Target: a phage transcriptional activator of the RinA family from Clostridium, possibly one domain of the full sequence.

Target sequence: MNRYTQEQQIAEWLREYNSYKAGIENLTETLNDLSEEGLGINYDKDPSGPTNKFNSRVENVVIKIDKLNIKHRIKIMTNIVNSVDRALASLTDIQRKIIISRCIEGKYYYQFCYQLCISERTARRIKKEALHQMSIVIFGKE

Starting nanobody (VHH), numbered straight along the chain: DVQLQESGGGLVQAGGSLRLSCAASGSISRLFIMGWWRQAPGKEREFVARISGTGITELADSVKGRFTISIDSAENTLALQMNRLKPEDTAVYYCFASTSSDYWGQGTQVTVSS

Computed backbone of the complex, before any changes:
Amino acid sequence: MNRYTQEQQIAEWLREYNSYKAGIENLTETLNDLSEEGLGINYDKDPSGPTNKFNSRVENVVIKIDKLNIKHRIKIMTNIVNSVDRALASLTDIQRKIIISRCIEGKYYYQFCYQLCISERTARRIKKEALHQMSIVIFGKE
Amino acid sequence: DVQLQESGGGLVQAGGSLRLSCAASGSISRLFIMGWWRQAPGKEREFVARISGTGITELADSVKGRFTISIDSAENTLALQMNRLKPEDTAVYYCFASTSSDYWGQGTQVTVSS
Repeated sequence: MNRYTQEQQIAEWLREYNSYKAGIENLTETLNDLSEEGLGINYDKDPSGPTNKFNSRVENVVIKIDKLNIKHRIKIMTNIVNSVDRALASLTDIQRKIIISRCIEGKYYYQFCYQLCISERTARRIKKEALHQMSIVIFGKE
Repeated sequence: DVQLQESGGGLVQAGGSLRLSCAASGSISRLFIMGWWRQAPGKEREFVARISGTGITELADSVKGRFTISIDSAENTLALQMNRLKPEDTAVYYCFASTSSDYWGQGTQVTVSS
């Protein structure tokens, strides 16, 4: 993946940063709920024959597949959040404020450039430099 | 918005220790960098220490090896452990938090007597 594509991927992760964090919380709660339900399954309560045992085994397999899917999604989203956090920590204060304001909070340049005492043109240049630095941290140097 | 309140300042003998605390009200996230700055009489405010939401710390050269910065996530507080204090550490210490905006506490006085 080239440097331009890497910076585009980072911009997408920044736009969804808060959504990834909320999703990790939601999926963790779902995983815990599935673990509690799995603990309560009792195959012997319905002793009507092999068909009931087969249906209970199918339900247990479905629960295990759902848990694996959820764990995988949590891992992917967590890796993204942690990678973004490490890349943000590598930025200068001005770079970080611009990335958070523009890319995570979705503010327009006029809403924050005044506070930073810079022009929109300068802010766009610094944003590009910041995304480049973040790409090095996340994907490595070319 | 975040409001910051410092505590733990006071008078201490040279060579002694103090622990400063900063209580943060409002929502704190992994995006915040928190830290401490200080201002001695007649001088400009200077950087002391900071910690990122991921736990990465940075200290000013003048305090390395003597000061430790940490976050107590259970109490939502920032701490600065100050050991082997010197008279030149005498200052008002300000709690600081930064994300897209900067937030400052009111300051707490630390006085180190010889």

No laboratory measurements stand behind this page: structures and binding outcomes alike are computational predictions.

## Design 1: I33→Y/T54→S/G55→S

Made together on the starting nanobody, these substitutions give a design that is more likely to bind, by the model, and it becomes the parent sequence. In CDR1, Y33 rests against target R96, as I33 did. In CDR2, S54 keeps T54's contact with target D85 and adds a hydrogen bond to it, while residue 55 has no lasting contact before or after. The binder also settles differently: F32 now reaches D85 and L88, and the backbone of S29 bonds to K21, while R30 loses N82 and D85 and L31 loses Y17. An aromatic ring suits the flat, charged face of an arginine, but the three changes cannot be separated.

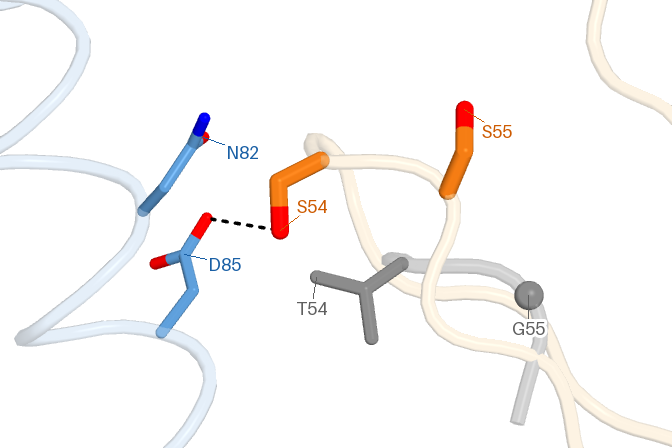
Close-up of T54→S/G55→S with target residues N82 and D85; the old side chains are gray, the new ones orange and the target's residues blue. These views use one predicted model apiece and draw its polar contacts as dashes; the text follows the consensus of the predictions, so the two can differ.

## Design 2: S101→L

This single CDR3 substitution makes the design far less likely to bind, by the model, so the parent sequence stays. S101 has no lasting contact with the target, and with L101 the model finds no placement it trusts. The contacts alone do not explain so large a drop; a bulky, greasy side chain may simply be unwelcome where a small polar one sat.

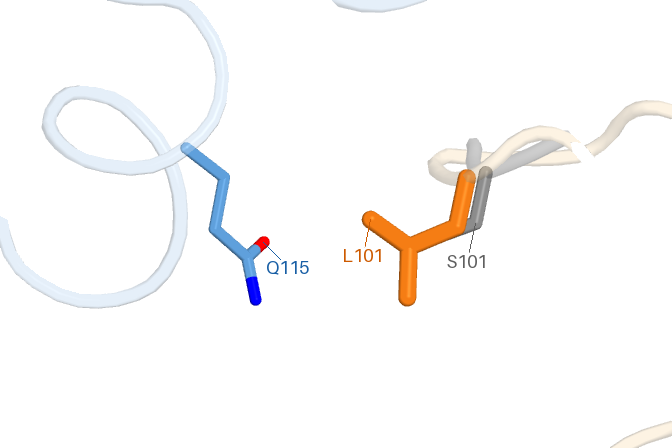
Close-up of S101→L with target residue Q115.

## Design 3: M34→V

Here the prediction hardly moves, and the parent sequence is kept. Residue 34, in CDR1, does not touch the target as either methionine or valine. Around it, contacts are traded: Y33 gains a hydrogen bond to target R96, while S54 swaps its side-chain bond and packing on D85 for a backbone bond to the same residue. R50 also moves away from the like-charged R96. These gains and losses plausibly cancel.

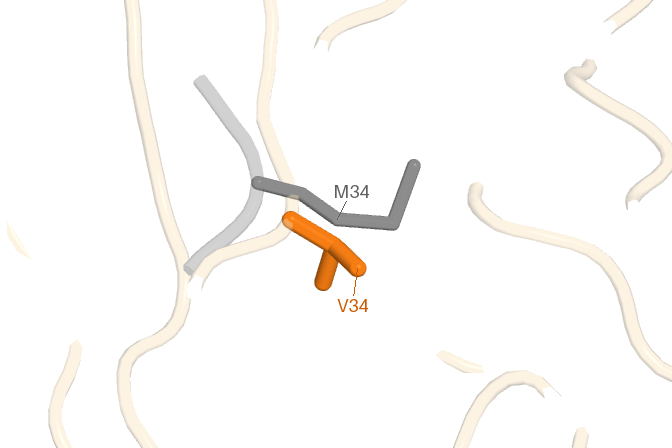
Close-up of M34→V, with no target residue near enough to be drawn.

## Design 4: S52→T

The modelled interface improves with this CDR2 substitution, and T52 passes into the parent sequence. S52 has no lasting contact with the target; T52 just grazes D85. Threonine keeps serine's hydroxyl and adds one methyl group, so a little extra contact may help, though so light a touch explains the gain only in part.

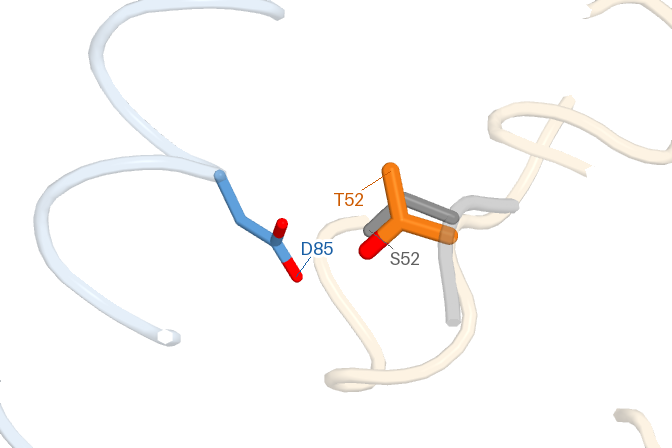
Close-up of S52→T with target residue D85.

## Design 5: R50→N/I56→R/D102→Q

With these three substitutions the modelled interface deteriorates badly, and the parent sequence is unchanged. In the parent, R50 in CDR2 forms a salt bridge with target D93, although it also lies near the like-charged R96. I56, also in CDR2, packs against D85 and R86, and D102 in CDR3 pairs with K97. The variant has no reliable placement, so its new contacts are unknown. Two charged partners are neutralized at once, a likely cost, but the design cannot say which substitution matters most.

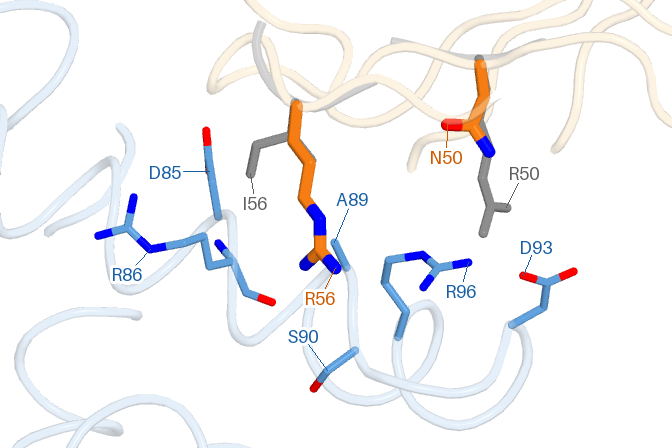
Close-up of R50→N/I56→R laid onto the earlier design's pose, with target residues D85, R86, D93 and R96 among those drawn.

## Design 6: R30→N/T99→G

The pair leaves predicted binding about where it was, and neither substitution is carried forward. In CDR1, R30 lies against target N18, whereas N30 lies against E105. In CDR3, T99 brushes K97, I100 and E105, and G99 still brushes the first two. Elsewhere, the S29 backbone bond to K21 and the R50 salt bridge with D93 both disappear. The contacts do not show why those losses cost so little.

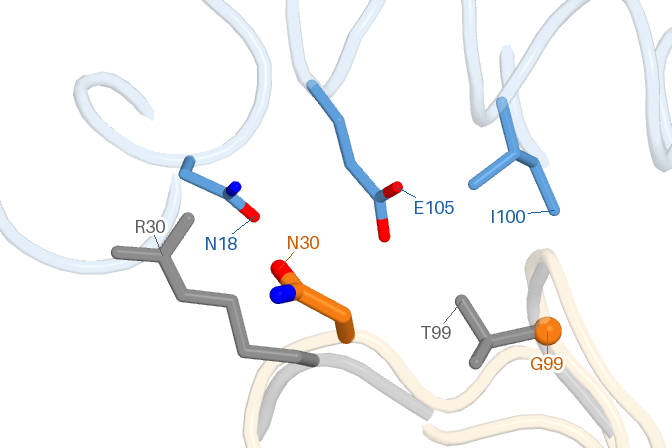
Close-up of R30→N/T99→G with target residues N18, I100 and E105.

## Design 7: S101→L

The substitution from design 2 returns, now on a parent that carries T52. Again the design is far less likely to bind, by the model, and the parent sequence stands. S101 now comes lightly against target Q115, and L101 once more leaves the model without a dependable placement. The same result on two parents strengthens the inference that a large hydrophobic side chain does not suit this part of CDR3.

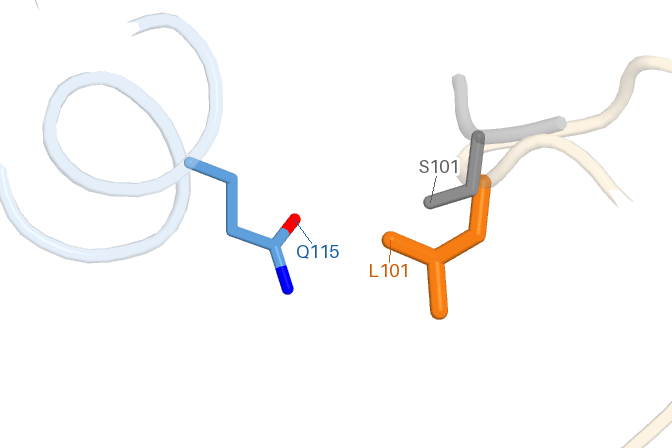
Close-up of S101→L laid onto the earlier design's pose, with target residue Q115.

## Design 8: F32→I/Y33→R/S98→G

Predicted binding falls sharply, and none of the three is kept. F32 in CDR1 is the parent's broadest contact, covering target D85, L88, A89, R96 and I100. Beside it, Y33 packs on R96, and S98 in CDR3 skims K97. The variant cannot be placed with confidence. Losing an aromatic ring at 32 and bringing a positive charge towards R96 are both plausible faults, but they arrive together.

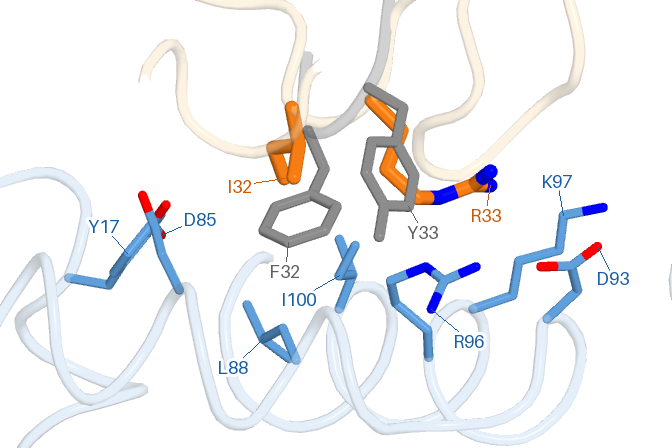
Close-up of F32→I/Y33→R laid onto the earlier design's pose, with target residues D85, L88, R96 and I100 among those drawn.

## Design 9: S100→Q

This lone CDR3 substitution makes the design much less likely to bind, by the model; S100 remains in the parent sequence. S100 packs on target S101 and hydrogen-bonds to E105. Glutamine can also form hydrogen bonds, yet no trustworthy placement emerges. Its greater length is therefore the likelier problem, in a spot that serine fills neatly.

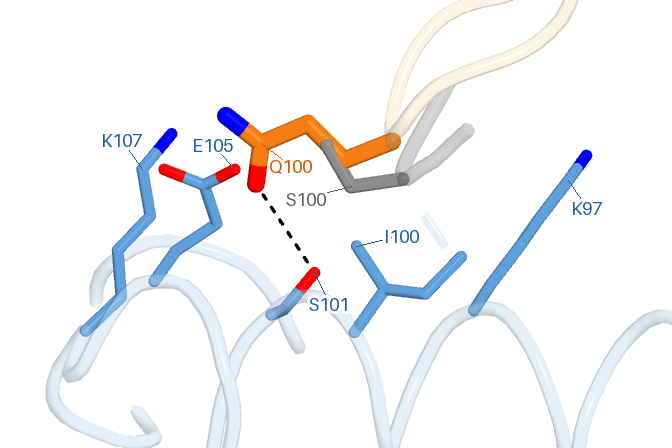
Close-up of S100→Q with target residues I100, S101 and E105 among those drawn.

## Design 10: T52→R

The modelled interface deteriorates greatly, and T52 is retained. This time the model does place the variant: R52 packs on target A89 instead of grazing D85, and S98 gains a hydrogen bond to R96. In exchange, R50 loses its salt bridge with D93 and S54 its hydrogen bond to D85. A long, charged side chain here probably disturbs its CDR2 neighbors, at a cost the new contacts do not repay.

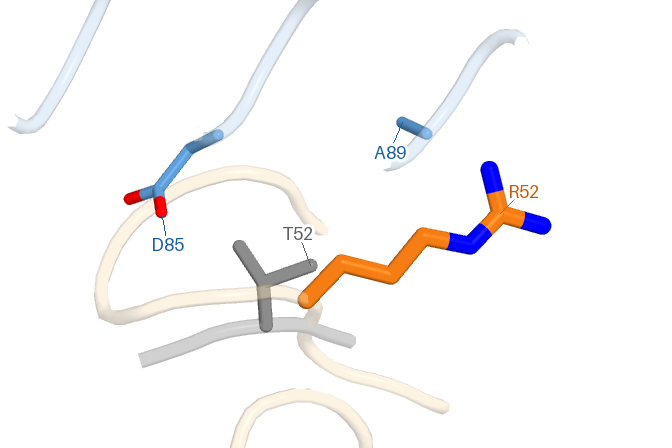
Close-up of T52→R with target residues D85 and A89.

## Design 11: F32→L

Changed alone, this CDR1 residue produces a large predicted loss, and the parent sequence keeps F32. The phenylalanine spans target D85, L88, A89, R96 and I100; with leucine, the model has no placement it can stand behind. Leucine is still hydrophobic, so greasiness alone seems insufficient. The inference is that the broad aromatic ring itself matters.

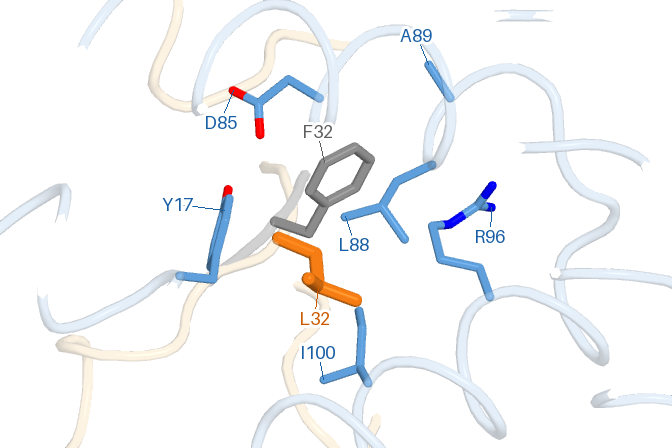
Close-up of F32→L laid onto the earlier design's pose, with target residues D85, L88, A89, R96 and I100 among those drawn.

## Design 12: S29→D/I56→V

Together these make the design far less likely to bind, by the model, and the parent sequence is unaltered. S29 in CDR1 bonds to target K21 through its backbone, and I56 in CDR2 packs on D85 and R86. The variant's position is uncertain. An acid near K21 should not be repelled, and valine is only slightly smaller than isoleucine, so the contacts offer no clear reason for the size of the fall.

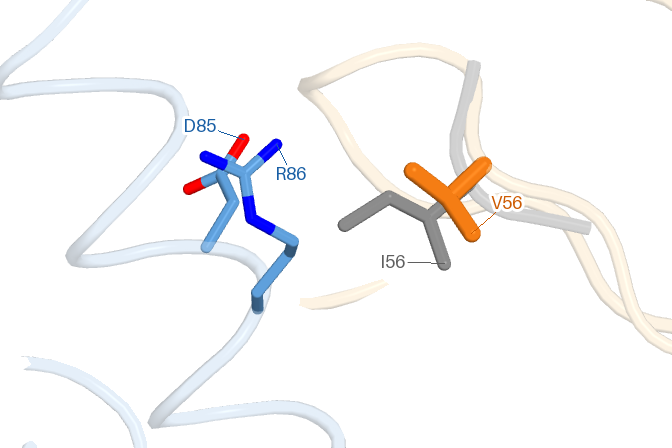
Close-up of I56→V laid onto the earlier design's pose, with target residues D85 and R86.

## Design 13: R50→F/S54→D

Both CDR2 substitutions are rejected after a steep predicted decline. R50 has a salt bridge with target D93, and S54 both packs on D85 and hydrogen-bonds to it. No confident arrangement is found for the pair. Phenylalanine cannot replace the lost charge, and aspartate would set one acid near another; either could do harm, and they are not tested apart.

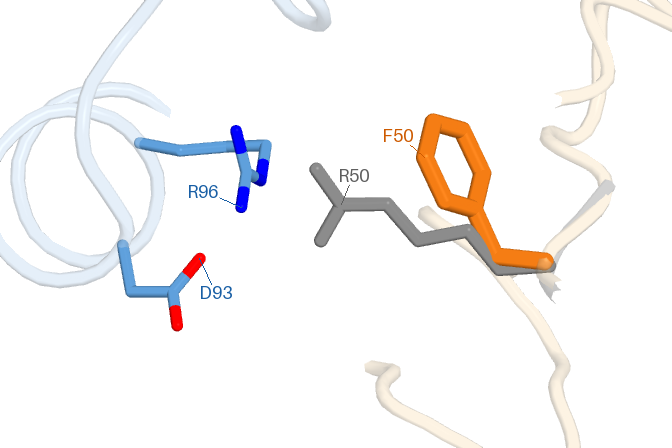
Close-up of R50→F laid onto the earlier design's pose, with target residues D93 and R96.

## Design 14: Y33→R/S100→G

This combination also weakens the modelled interface severely, so the parent sequence holds. Y33 packs on target R96, while S100 packs on S101 and hydrogen-bonds to E105. The model gives no secure placement for the variant. Arginine would face a like charge at R96, and glycine has no side chain to hold E105, but the blame cannot be divided.

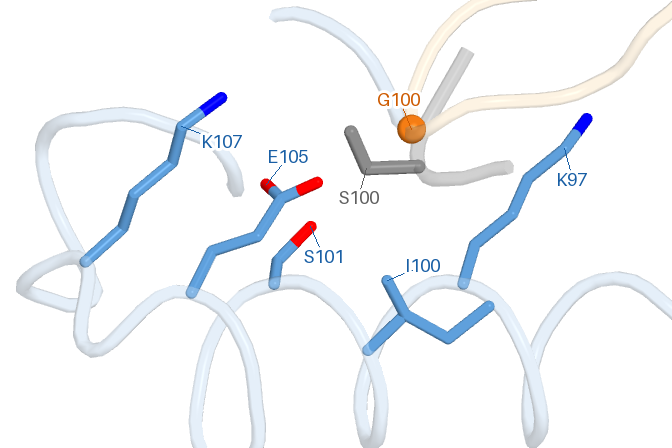
Close-up of S100→G laid onto the earlier design's pose, with target residues I100, S101 and E105 among those drawn.

## Design 15: S100→K

On its own, lysine at this CDR3 position makes the design far less likely to bind, by the model, and S100 stays. The serine's packing on target S101 and bond to E105 are replaced by an unresolved placement. Lysine's charge could in principle attract E105, so its length again looks the likelier fault, as with glutamine.

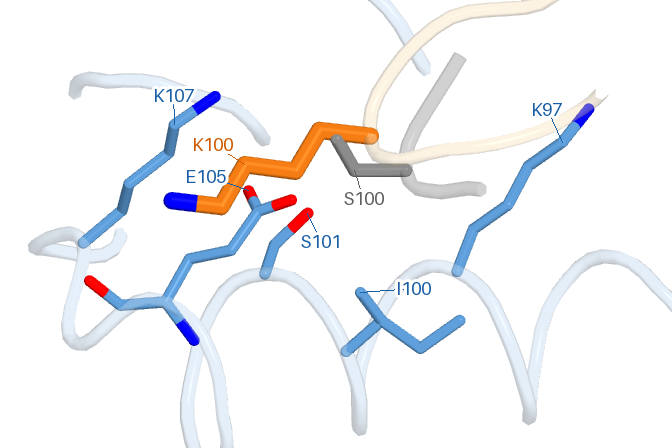
Close-up of S100→K laid onto the earlier design's pose, with target residues K97, S101, E105 and K107 among those drawn.

## Design 16: S54→T/I56→T/D102→N

Predicted binding drops heavily for this trio, and the parent sequence carries on unchanged. In CDR2, S54 bonds to and packs on target D85, and I56 packs on D85 and R86; in CDR3, D102 has its salt bridge with K97. None of these contacts can be confirmed in the variant. Asparagine gives up the charge that pairs with K97 and threonine at 56 is more polar than isoleucine, but the separate effects remain unknown.

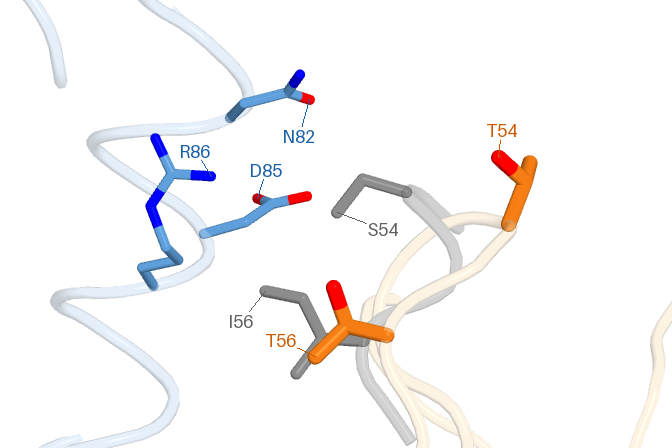
Close-up of S54→T/I56→T laid onto the earlier design's pose, with target residues N82, D85 and R86.

## Design 17: L31→F/M34→V

The modelled interface improves, and both CDR1 substitutions join the parent sequence. Neither position holds a lasting contact with the target before or after, and R30 even loses its packing on N18. The contacts therefore do not explain the gain. M34→V alone was neutral on an earlier parent, which hints at F31 without proving its role.

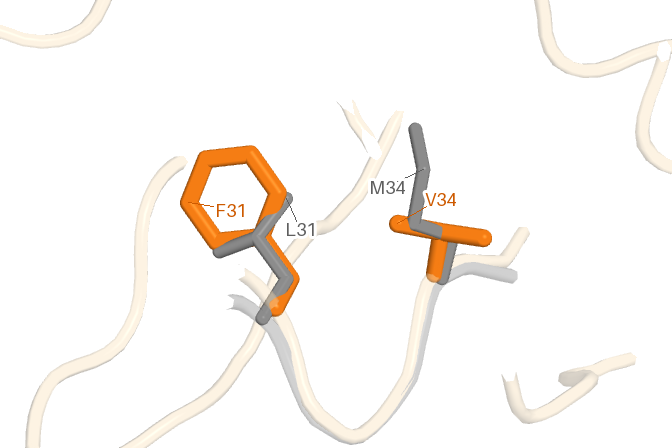
Close-up of L31→F/M34→V, with no target residue near enough to be drawn.

## Design 18: V34→M/T52→R

Predicted binding worsens greatly, and the parent sequence stands. V34 does not touch the target and T52 only skims D85; the variant has no dependable placement. Earlier parents carried M34 without trouble, whereas R52 alone was already costly, so the arginine is the likelier cause, though the two were changed together here.

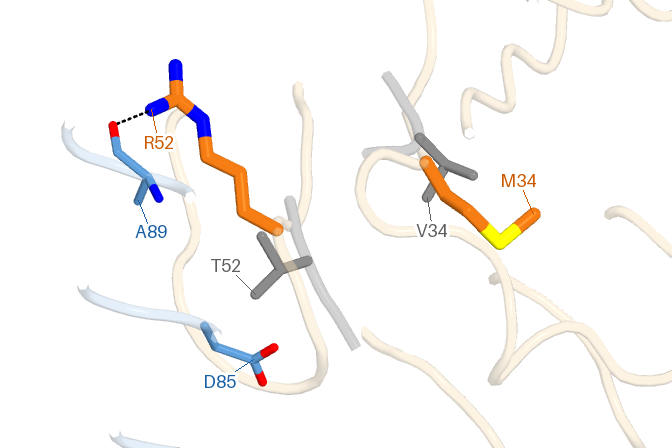
Close-up of V34→M/T52→R with target residues D85 and A89.

## What this target wants from a binder

The best design overall is number 17, predicted to bind far better than the starting nanobody.

Final sequence: DVQLQESGGGLVQAGGSLRLSCAASGSISRFFYVGWWRQAPGKEREFVARITGSSITELADSVKGRFTISIDSAENTLALQMNRLKPEDTAVYYCFASTSSDYWGQGTQVTVSS

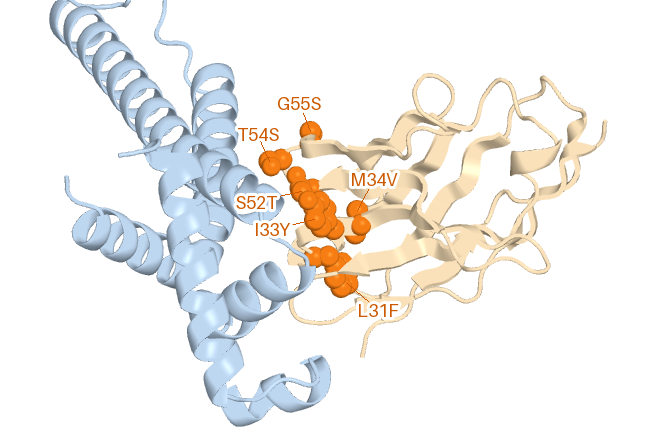
The whole final complex, with the target pale blue, the binder pale orange and the side chains that differ from the start shown as orange spheres.

The predictions favor a binder that matches a mixed helical surface of acids, bases and small greasy patches. The clearest demand is at F32, which covers target D85, L88, A89 and R96: leucine alone fails there, so an aromatic ring seems to be needed. Y33 adds a second ring against R96, and arginine at 33 fails in both designs that include it, though always with other changes.

CDR3 calls for small side chains. S100 fits against target S101 and E105, and both longer replacements, glutamine and lysine, fail alone. Leucine at 101 fails on two parents. In CDR2, threonine is favored over serine at 52, while arginine there is best avoided.

Charge pairing probably matters too: R50 faces D93, and D102 faces K97. S54 meets D85 with a small hydroxyl, and I56 adds greasy packing on D85, R86 and A89. Evidence at these four positions is softer, because every failed replacement came with others, and design 6 lost the R50 salt bridge at little predicted cost. Positions 30, 34 and 99 look more forgiving, at least for the few changes tried.